Client: Let's begin with a methionine, the flexible, sulfur-containing side chain in the middle of a largely greasy patch on our target, the Consortin N-terminal domain-containing protein from Neopterygii. Which binder side chains should surround it? Here are the two sequences.

Target: MLSGGREGLFELGGRLQQQGESQAALHCFLSCLLGLPHVHSFPSLPNCLHQIAELFIEEKNVKALQFIQAEKMFYEVALIELTALQGAAEELSELASQAQDYERLAQLCIMSKPHLALEYSGKATKIRQKAFGNDHPITARSLELLASVYAEIGKTEYSSLGQCVTALSKSMTPTEAFSHASRSTASSHRERRSDVRHHHRKEPHPLPEVPM

Starting binder: MTIEEVRELSEVAKRRGDAESGRRLLEIFILLIAVEVEPGSEADRIIREVEAASPDWLEDLRRAAREQ

Backbone model:
């Protein structure tokens, strides 16, 4: 079956070789190489080089060595490409791990030390923006966390003002109302080896409540 | 540009982990060995075009090869 172009010519060469027409097959295989613009445009290229080398070996023609070398070079380039892809994947994995650690640190300290959580969530966001881009869902998760940290900072400042007002009211009219200053805030989520997105946006009420 | 030079530059590209240059050198190598078996002018034209363009990647590899 001929699929046209170089692949079809390669298939023809293979059939001629099976029929014992070695010189015609060799001509087909060599013709596949003429004017080849890019190695990726001929998927059977390494197989073609291999068959040419085998046919020259059968003829005891030293030109086989050049086609063996070409096949070797093909696989060497492929190995370089694969190694580079593995290195890039390893770098992205390390950056993802670092960003996740910062995210966890921010989640752990968002209630007690929200300004420190701001630093950690900012670092996670920067890493994810650089590594994955601004449009990636993992970057969006970092931006949501950063927004939650800002909301918590605002709630803490508002709560502190309310406590000051209560203390002033208590010193003018001595009452026990000051002792009710404690508040529950939304708990932080802990992420463990999961890519689960937490998407929540809650319309704030003037009295602060930490979005989760 | 000769088969031996292309082979030498391919080794430089390999040692540097430069897959793109290695691919381009492979393409040139295939043209050179095919022309030696079935002569024609198309491969010579392509090779001359690469030489005339003197692309930065080729000049960089040639410089690296001289330092070895």
């Amino acid at each position: 079956m001929l699929s046209g172009g170089r692949e079809g010519l390669f298939e023809l060469g293979g059939r001629l070789q099976q029929q014992g027409e070695s010189q015609a097959a060799l001509h087909c295989f060599l013709s596949c190489l003429l004017g080849l613009p890019h190695v990726h445009s001929f998927p059977s290229l390494p197989n073609c080089l291999h068959q040419i080398a085998e046919l020259f070996i059968e003829e005891k023609n030293v030109k086989a060595l050049q086609f063996i070398q070409a096949e070797k070079m093909f696989y060497e380039v492929a190995l370089i490409e694969l190694t580079a892809l593995q290195g890039a994947a390893e770098e992205l994995s390390e950056l993802a791990s670092q960003a996740q650690d910062y995210e966890r640190l921010a989640q752990l300290c968002i209630m007690s030390k929200p300004h420190l959580a701001l630093e950690y969530s900012g670092k996670a966001t920067k890493i994810r923006q650089k590594a994955f881009g601004n449009d990636h869902p993992i970057t969006a998760r970092s931006l949501e966390l950063l927004a939650s940290v800002y909301a918590e900072i605002g709630k803490t400042e508002y709560s502190s003002l309310g406590q000051c007002v209560t203390a002033l009211s208590k010193s003018m009219t001595p009452t026990e109302a000051f002792s009710h200053a404690s508040r529950s805030t939304a708990s932080s989520h802990r992420e463990r080896r999961s890519d689960v997105r937490h998407h929540h946006r809650k319309e704030p009420h003037p009295l602060p409540e930490v979005p989760m | 540009m000769t088969i031996e030079e292309v082979r030498e530059l391919s080794e430089v590209a390999k040692r540097r982990g430069d897959a793109e240059s290695g691919r381009r050198l492979l393409e040139i190598f295939i043209l050179l060995i095919a022309v030696e078996v079935e002569p024609g002018s198309e491969a010579d034209r392509i090779i001359r075009e690469v030489e005339a363009a003197s692309p930065d990647w080729l000049e960089d590899l040639r410089r690296a090869a001289r330092e070895q």

Consultant: That methionine is the target's Met73. In the starting model, the binder's Leu26 and Phe29, both on helix 2, lie against it. Nearby, the target offers acidic Glu76 and Glu81, and a loop running from Leu34 to His38. Structures and binding changes alike are a computer model's predictions; none has been observed in an experiment. The starting design is the first incumbent.

Client: Take Ser10Phe on helix 1 with Glu27Gln on helix 2. Ser10 only grazes the target's Met73, while Glu27 sits against His38 and Val39 and hydrogen-bonds to the backbone of Val39. What happens?

Consultant: This variant is expected to be a stronger binder, so it becomes the incumbent. Phe10 now covers the target's Met73, Glu76 and Val77, and the Gln27 side chain hydrogen-bonds to the backbone of Leu36 and Pro37. The likely gain is added aromatic surface beside Met73, though the pair is not separated.

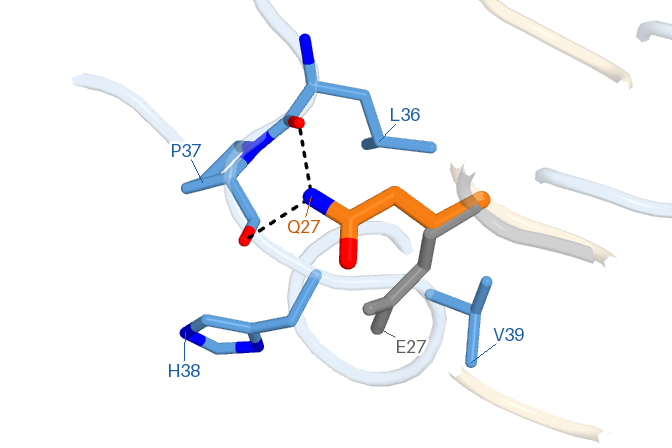
Glu27Gln near the target's Leu36, Pro37, His38 and Val39, with the old side chain in gray, the new one in orange and the target in blue. Here and below, any dashes link polar atoms that lie close in one sampled model; the text follows the consensus of the predictions, so the two can differ.

Client: Next, on helix 1, Ile3Tyr and Arg7Leu. Ile3 lightly touches the target's Gln66; Arg7 lies along Gln69 and hydrogen-bonds to it.

Consultant: No real change is expected, and the incumbent stays. Tyr3 still only brushes Gln66. Leu7 gives up the hydrogen bond but rests against both Gln69 and Met73, so greasy contact may offset the lost polar one.

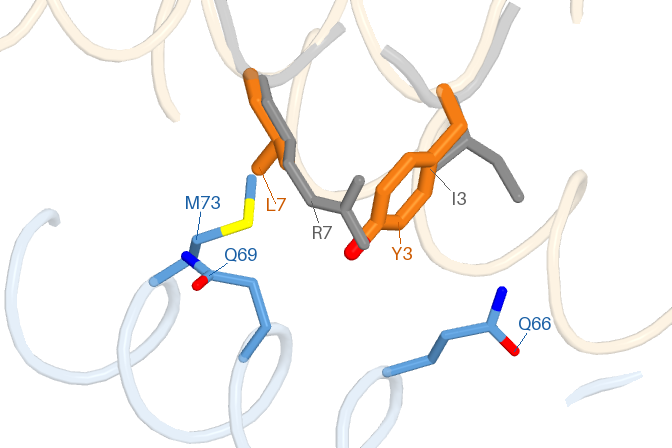
Arg7Leu and Ile3Tyr near the target's Gln66, Gln69 and Met73.

Client: What about Ala19Asn with Phe29Leu, both on helix 2? Ala19 touches the target's Ile80, and Phe29 covers Gln69, Ala70 and Met73.

Consultant: This one is expected to be a weaker binder than the incumbent, which is kept. Asn19 reaches Ile80 and Glu81, but Leu29 keeps only Ala70 and Met73. Losing the broad aromatic ring is a plausible cause, though Asn19 could contribute.

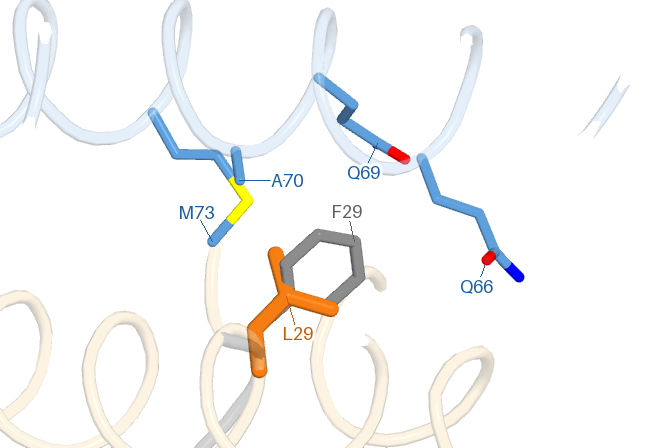
Phe29Leu near the target's Gln66, Gln69, Ala70 and Met73.

Client: Now Arg23His and Ile33Val on helix 2. Arg23 lies against the target's His40 and forms a salt bridge with Glu81; Ile33 fills space beside Gln66 and Phe67.

Consultant: Predicted binding is about level, so the incumbent remains. His23 no longer pairs with Glu81 but contacts Val39, His40 and Val77, and Val33 keeps both of its neighbors. The new contacts perhaps make up for the lost charge pairing.

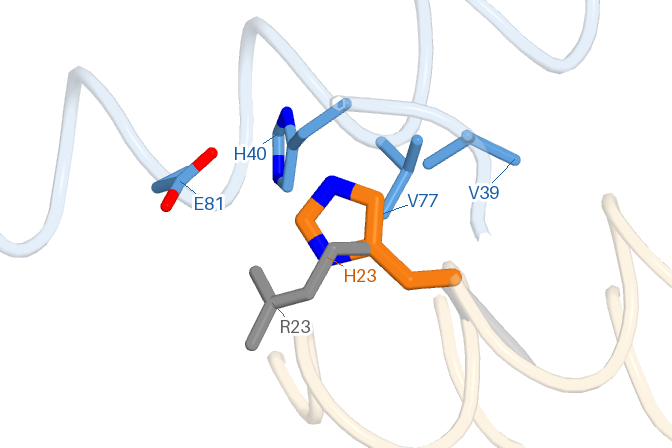
Arg23His near the target's Val39, His40, Val77 and Glu81.

Client: Consider Lys14Glu on helix 1 and Leu31Lys on helix 2. Lys14 touches the target's Glu76 and Ile80 and is salt-bridged to Glu76. Leu31 makes slight contact with Leu33, Gly35 and Leu36.

Consultant: The variant is expected to be a much weaker binder and is set aside. Glu14 stays beside Glu76 and Ile80, and Lys31 only skims Leu36. Two negative charges now face each other at Glu76, a likely penalty, but Lys31 may share the blame.

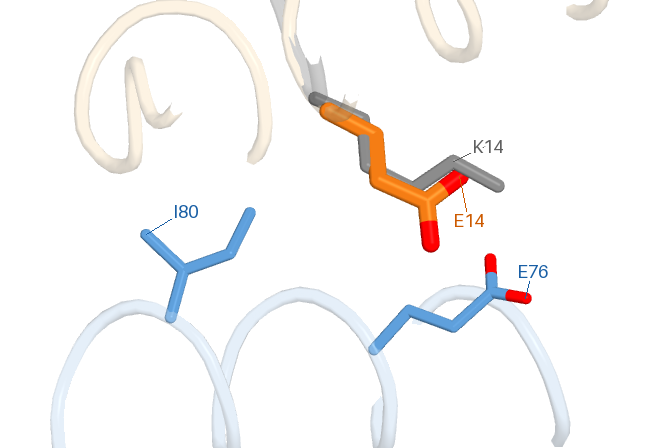
Lys14Glu near the target's Glu76 and Ile80.

Client: Suppose Arg23Lys on helix 2 joins Glu36Asp in the loop that follows. Arg23 has the contacts we discussed, with the target's His40 and Glu81; Glu36 is salt-bridged to Lys63.

Consultant: It is expected to bind about as well as the incumbent, which does not change. Lys23 keeps the Glu81 salt bridge and touches Val39, His40 and Val77. Asp36 keeps its pairing with Lys63 and adds a hydrogen bond from its own backbone. Both mutations preserve charge, which probably explains the tie.

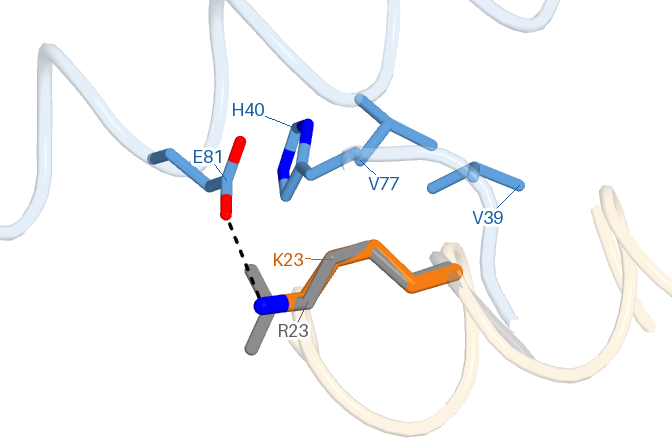
Arg23Lys near the target's Val39, His40, Val77 and Glu81.

Client: Let's look away from the core, at two loop positions: Val35Gly and Ser54Asp. Val35 has a faint contact with the target's Leu34, and Ser54 has none.

Consultant: This variant is expected to be a stronger binder and is the new incumbent. Neither Gly35 nor Asp54 steadily touches the target. Elsewhere, the binder's Gln27 now meets His38 and its Leu31 meets Leu36, while Ile30 loses Leu49, Glu36 loses its salt bridge with Lys63 and Val37 loses Leu30. These contacts don't clearly explain the gain, nor which mutation brings it.

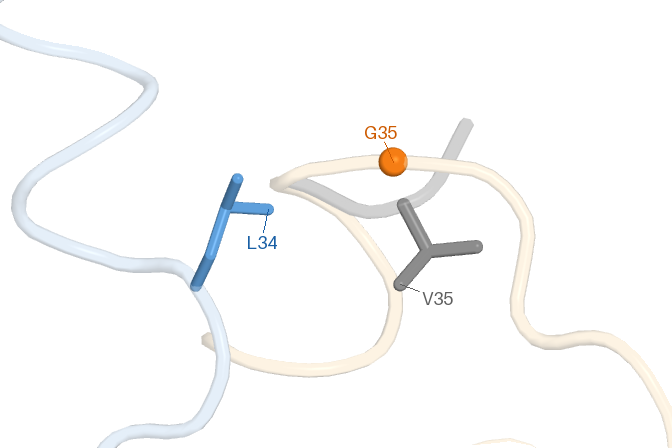
Val35Gly near the target's Leu34.

Client: With those two carried forward, try Gly17Trp and Asp18Met in the loop between helices 1 and 2. Both old residues just graze the target's Ile80.

Consultant: Little difference is expected, so the incumbent holds. Trp17 settles against Ile80 and Thr83, while Met18 still only grazes Ile80. The extra surface sits at the edge of the site, and the contacts don't show why it brings no net gain.

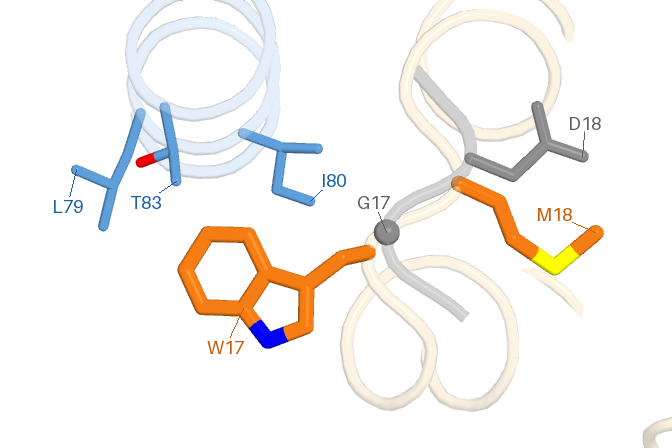
Gly17Trp and Asp18Met near the target's Leu79, Ile80 and Thr83.

Client: How about Lys14Val with Phe29Gly? Lys14 still pairs with the target's Glu76 and touches Ile80; Phe29 still covers Gln69, Ala70 and Met73.

Consultant: It is expected to be a weaker binder, and the incumbent is retained. Val14 keeps Ile80 but loses Glu76, and Gly29 has no steady contact with the target. Removing a whole aromatic side chain is a reasonable explanation, although the lost salt bridge is mixed in.

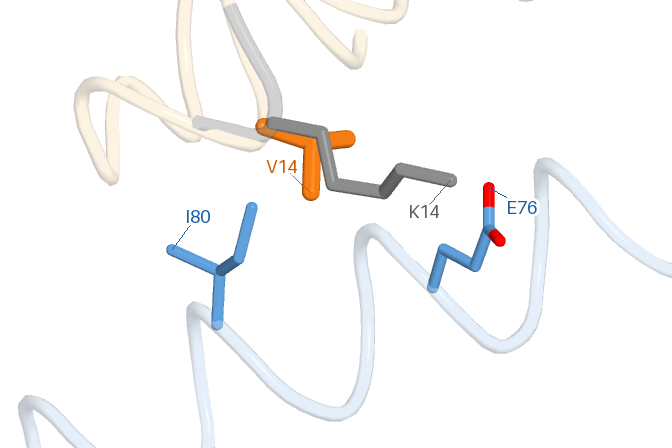
Lys14Val near the target's Glu76 and Ile80.

Client: And Gln27Arg with Phe29Ile? Gln27 hydrogen-bonds to the target backbone at Leu36 and Pro37 and touches His38. Phe29 is as before.

Consultant: Here the variant is expected to be a far weaker binder, so nothing carries forward. Arg27 keeps both backbone hydrogen bonds and rests on Pro37 rather than His38. Ile29 holds only Met73. The smaller, non-aromatic side chain at 29 is the likelier problem, but Arg27 is not cleared.

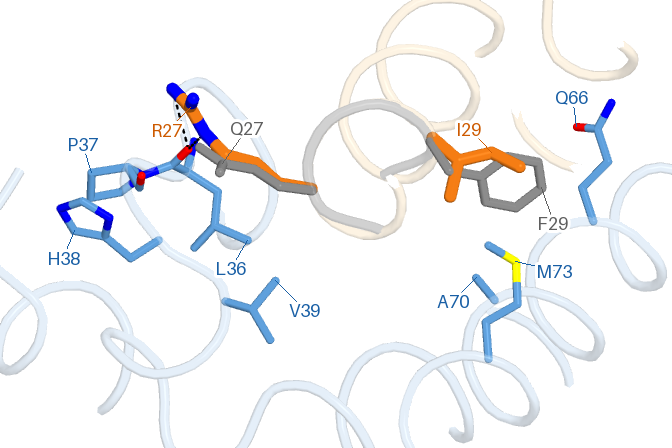
Gln27Arg and Phe29Ile near the target's Leu36, Pro37, His38, Val39, Gln66, Ala70 and Met73.

Client: Arg23Lys returns, now with Glu42Pro on helix 3. Arg23 touches the target's His40 and Glu81 and keeps its salt bridge to Glu81; Glu42 makes marginal contact with Gly35.

Consultant: Expected binding is essentially unchanged, and the incumbent stays in place. Lys23 again pairs with Glu81 and reaches Val39, His40 and Val77, whereas Pro42 has no steady target contact. The positive charge at 23 is conserved, and little was at stake at 42.

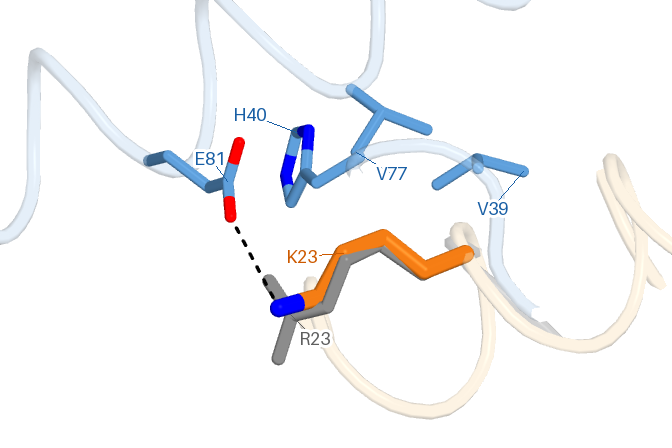
Arg23Lys near the target's Val39, His40, Val77 and Glu81, this time in the variant with Glu42Pro.

Client: Lys14Val comes back too, beside Leu31His. Lys14 has its salt bridge to the target's Glu76 and its contact with Ile80; Leu31 rests on Gly35 and Leu36.

Consultant: The two are predicted to bind about equally, so there is no new incumbent. Val14 retains only Ile80. His31 stays against Gly35 and Leu36, and its side chain hydrogen-bonds to their backbone. That polar contact may compensate for the missing salt bridge.

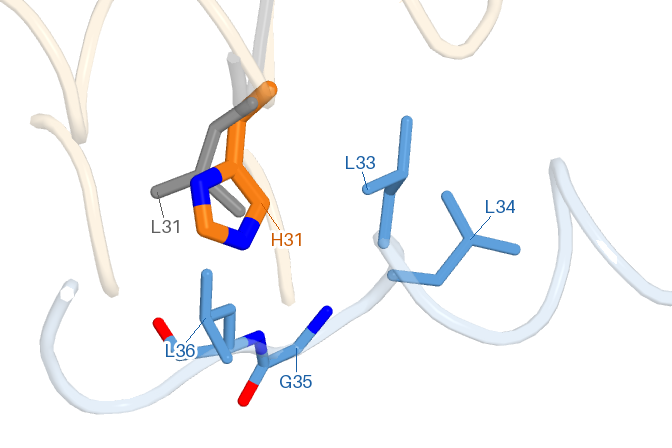
Leu31His near the target's Leu33, Leu34, Gly35 and Leu36.

Client: On helix 2, what do Arg23Met and Leu26His do? Arg23 has its usual hold on the target's His40 and Glu81, and Leu26 nestles among Val39, Ala70, Met73 and Phe74.

Consultant: Together they are expected to make a weaker binder, and the incumbent survives. Met23 touches only His40. His26 keeps Val39, Met73 and Phe74, and its side chain hydrogen-bonds to the backbone of Ala70. A polar ring probably suits these greasy neighbors less well than leucine, though Met23 may also matter.

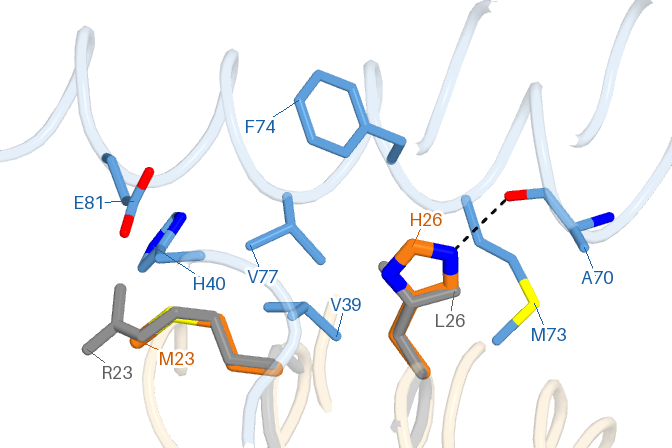
Leu26His and Arg23Met near the target's Val39, His40, Ala70, Met73, Phe74, Val77 and Glu81.

Client: Then Leu25Tyr with Phe29Met, again on helix 2. Leu25 slightly touches the target's Met73, and Phe29 spans Gln69, Ala70 and Met73.

Consultant: A much weaker binder is expected, so the incumbent is untouched. Tyr25 still has only a passing contact with Met73, and Met29 keeps Met73 alone. Methionine is greasy and long but has no ring, which may be what counts, with Tyr25 a possible contributor.

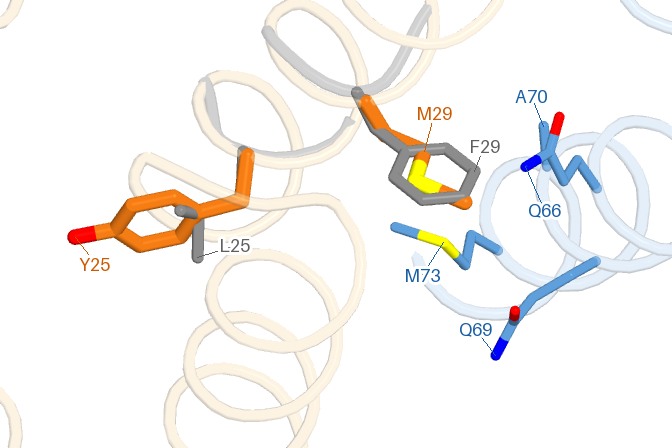
Phe29Met and Leu25Tyr near the target's Gln66, Gln69, Ala70 and Met73.

Client: Could Ala19Met and Glu42His help? Ala19 rests on the target's Ile80, and Glu42 hardly meets Gly35.

Consultant: The prediction is a weaker binder, and the incumbent stands. Met19 swaps Ile80 for Glu81, and His42 has no steady contact. A bulkier side chain may fit poorly at 19, but the pair leaves this open.

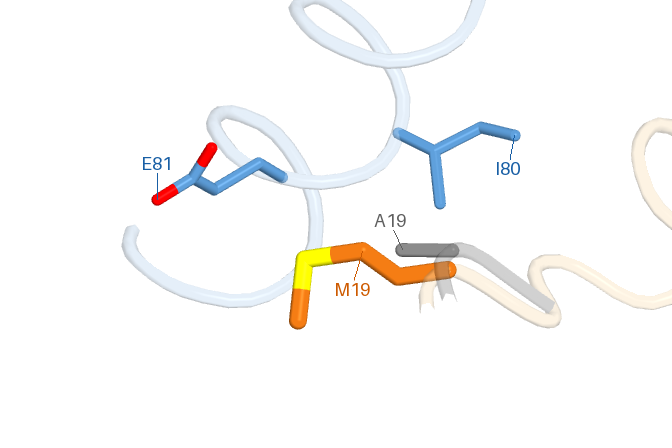
Ala19Met near the target's Ile80 and Glu81.

Client: Finally, Phe10Val on helix 1 with Ile30Leu on helix 2. Phe10 covers the target's Met73, Glu76 and Val77; Ile30 touches Leu33, Leu36 and Leu45.

Consultant: This variant is expected to be a far weaker binder. Val10 keeps only Met73, and Leu30 has Leu45 and Leu49 but not Leu33 or Leu36. Less surface at 10 is a likely factor, though the shift at 30 may matter as well.

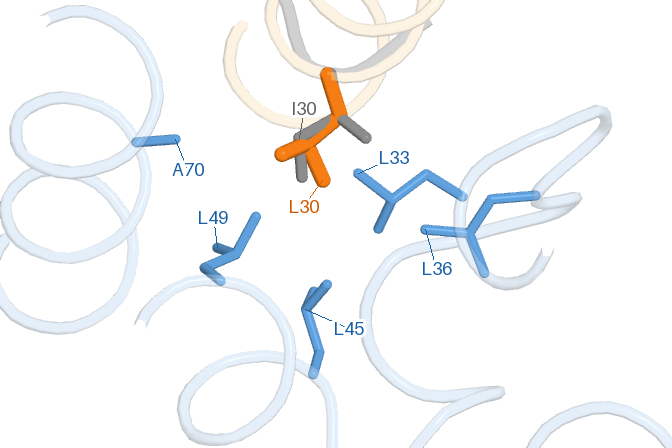
Ile30Leu near the target's Leu33, Leu36, Leu45, Leu49 and Ala70.

Client: So which design finishes as the best?

Consultant: The incumbent carrying Ser10Phe, Glu27Gln, Val35Gly and Ser54Asp. It is expected to be a far stronger binder than the starting design.

Final binder: MTIEEVRELFEVAKRRGDAESGRRLLQIFILLIAGEVEPGSEADRIIREVEAADPDWLEDLRRAAREQ

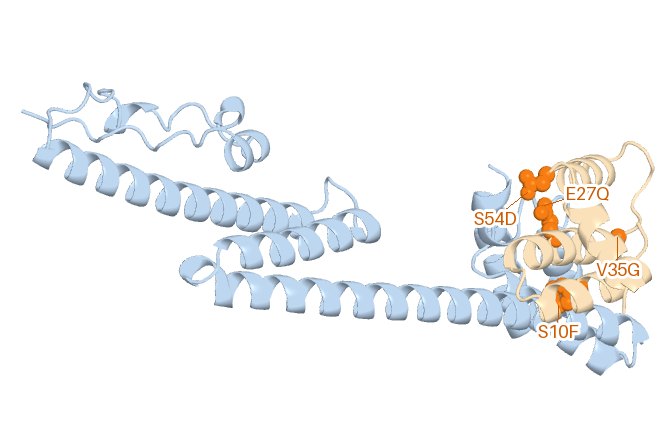
The whole final complex, with the target in pale blue, the binder in pale orange and the side chains that differ from the start as orange spheres.

Client: What does this target want from a binder?

Consultant: The predictions favor an aromatic residue at binder position 29, against the target's Gln69, Ala70 and Met73. Leucine, glycine, isoleucine and methionine there all come with weaker predicted binding, always alongside a second mutation. Lys14Val is tolerated beside Leu31His, which adds to the suspicion that Phe29Gly does the harm in the other Lys14Val variant.

Phenylalanine at 10 also looks favorable near Met73, and leucine at 26 suits its greasy pocket, though both rest on paired mutations. At 27, a neutral side chain that can hydrogen-bond to the Leu36–Pro37 backbone appears useful. Position 19 is best kept small, with the same caution.

At 23, arginine or lysine can pair with the target's Glu81, yet histidine is tolerated, so that salt bridge doesn't look essential. At 14, avoid a negative charge facing Glu76; lysine suits it, and valine can be acceptable. Position 31 accepts leucine or histidine, while lysine is doubtful. Finally, Val35Gly with Ser54Asp is worth keeping as a pair, since its predicted benefit has no clear explanation in the contacts.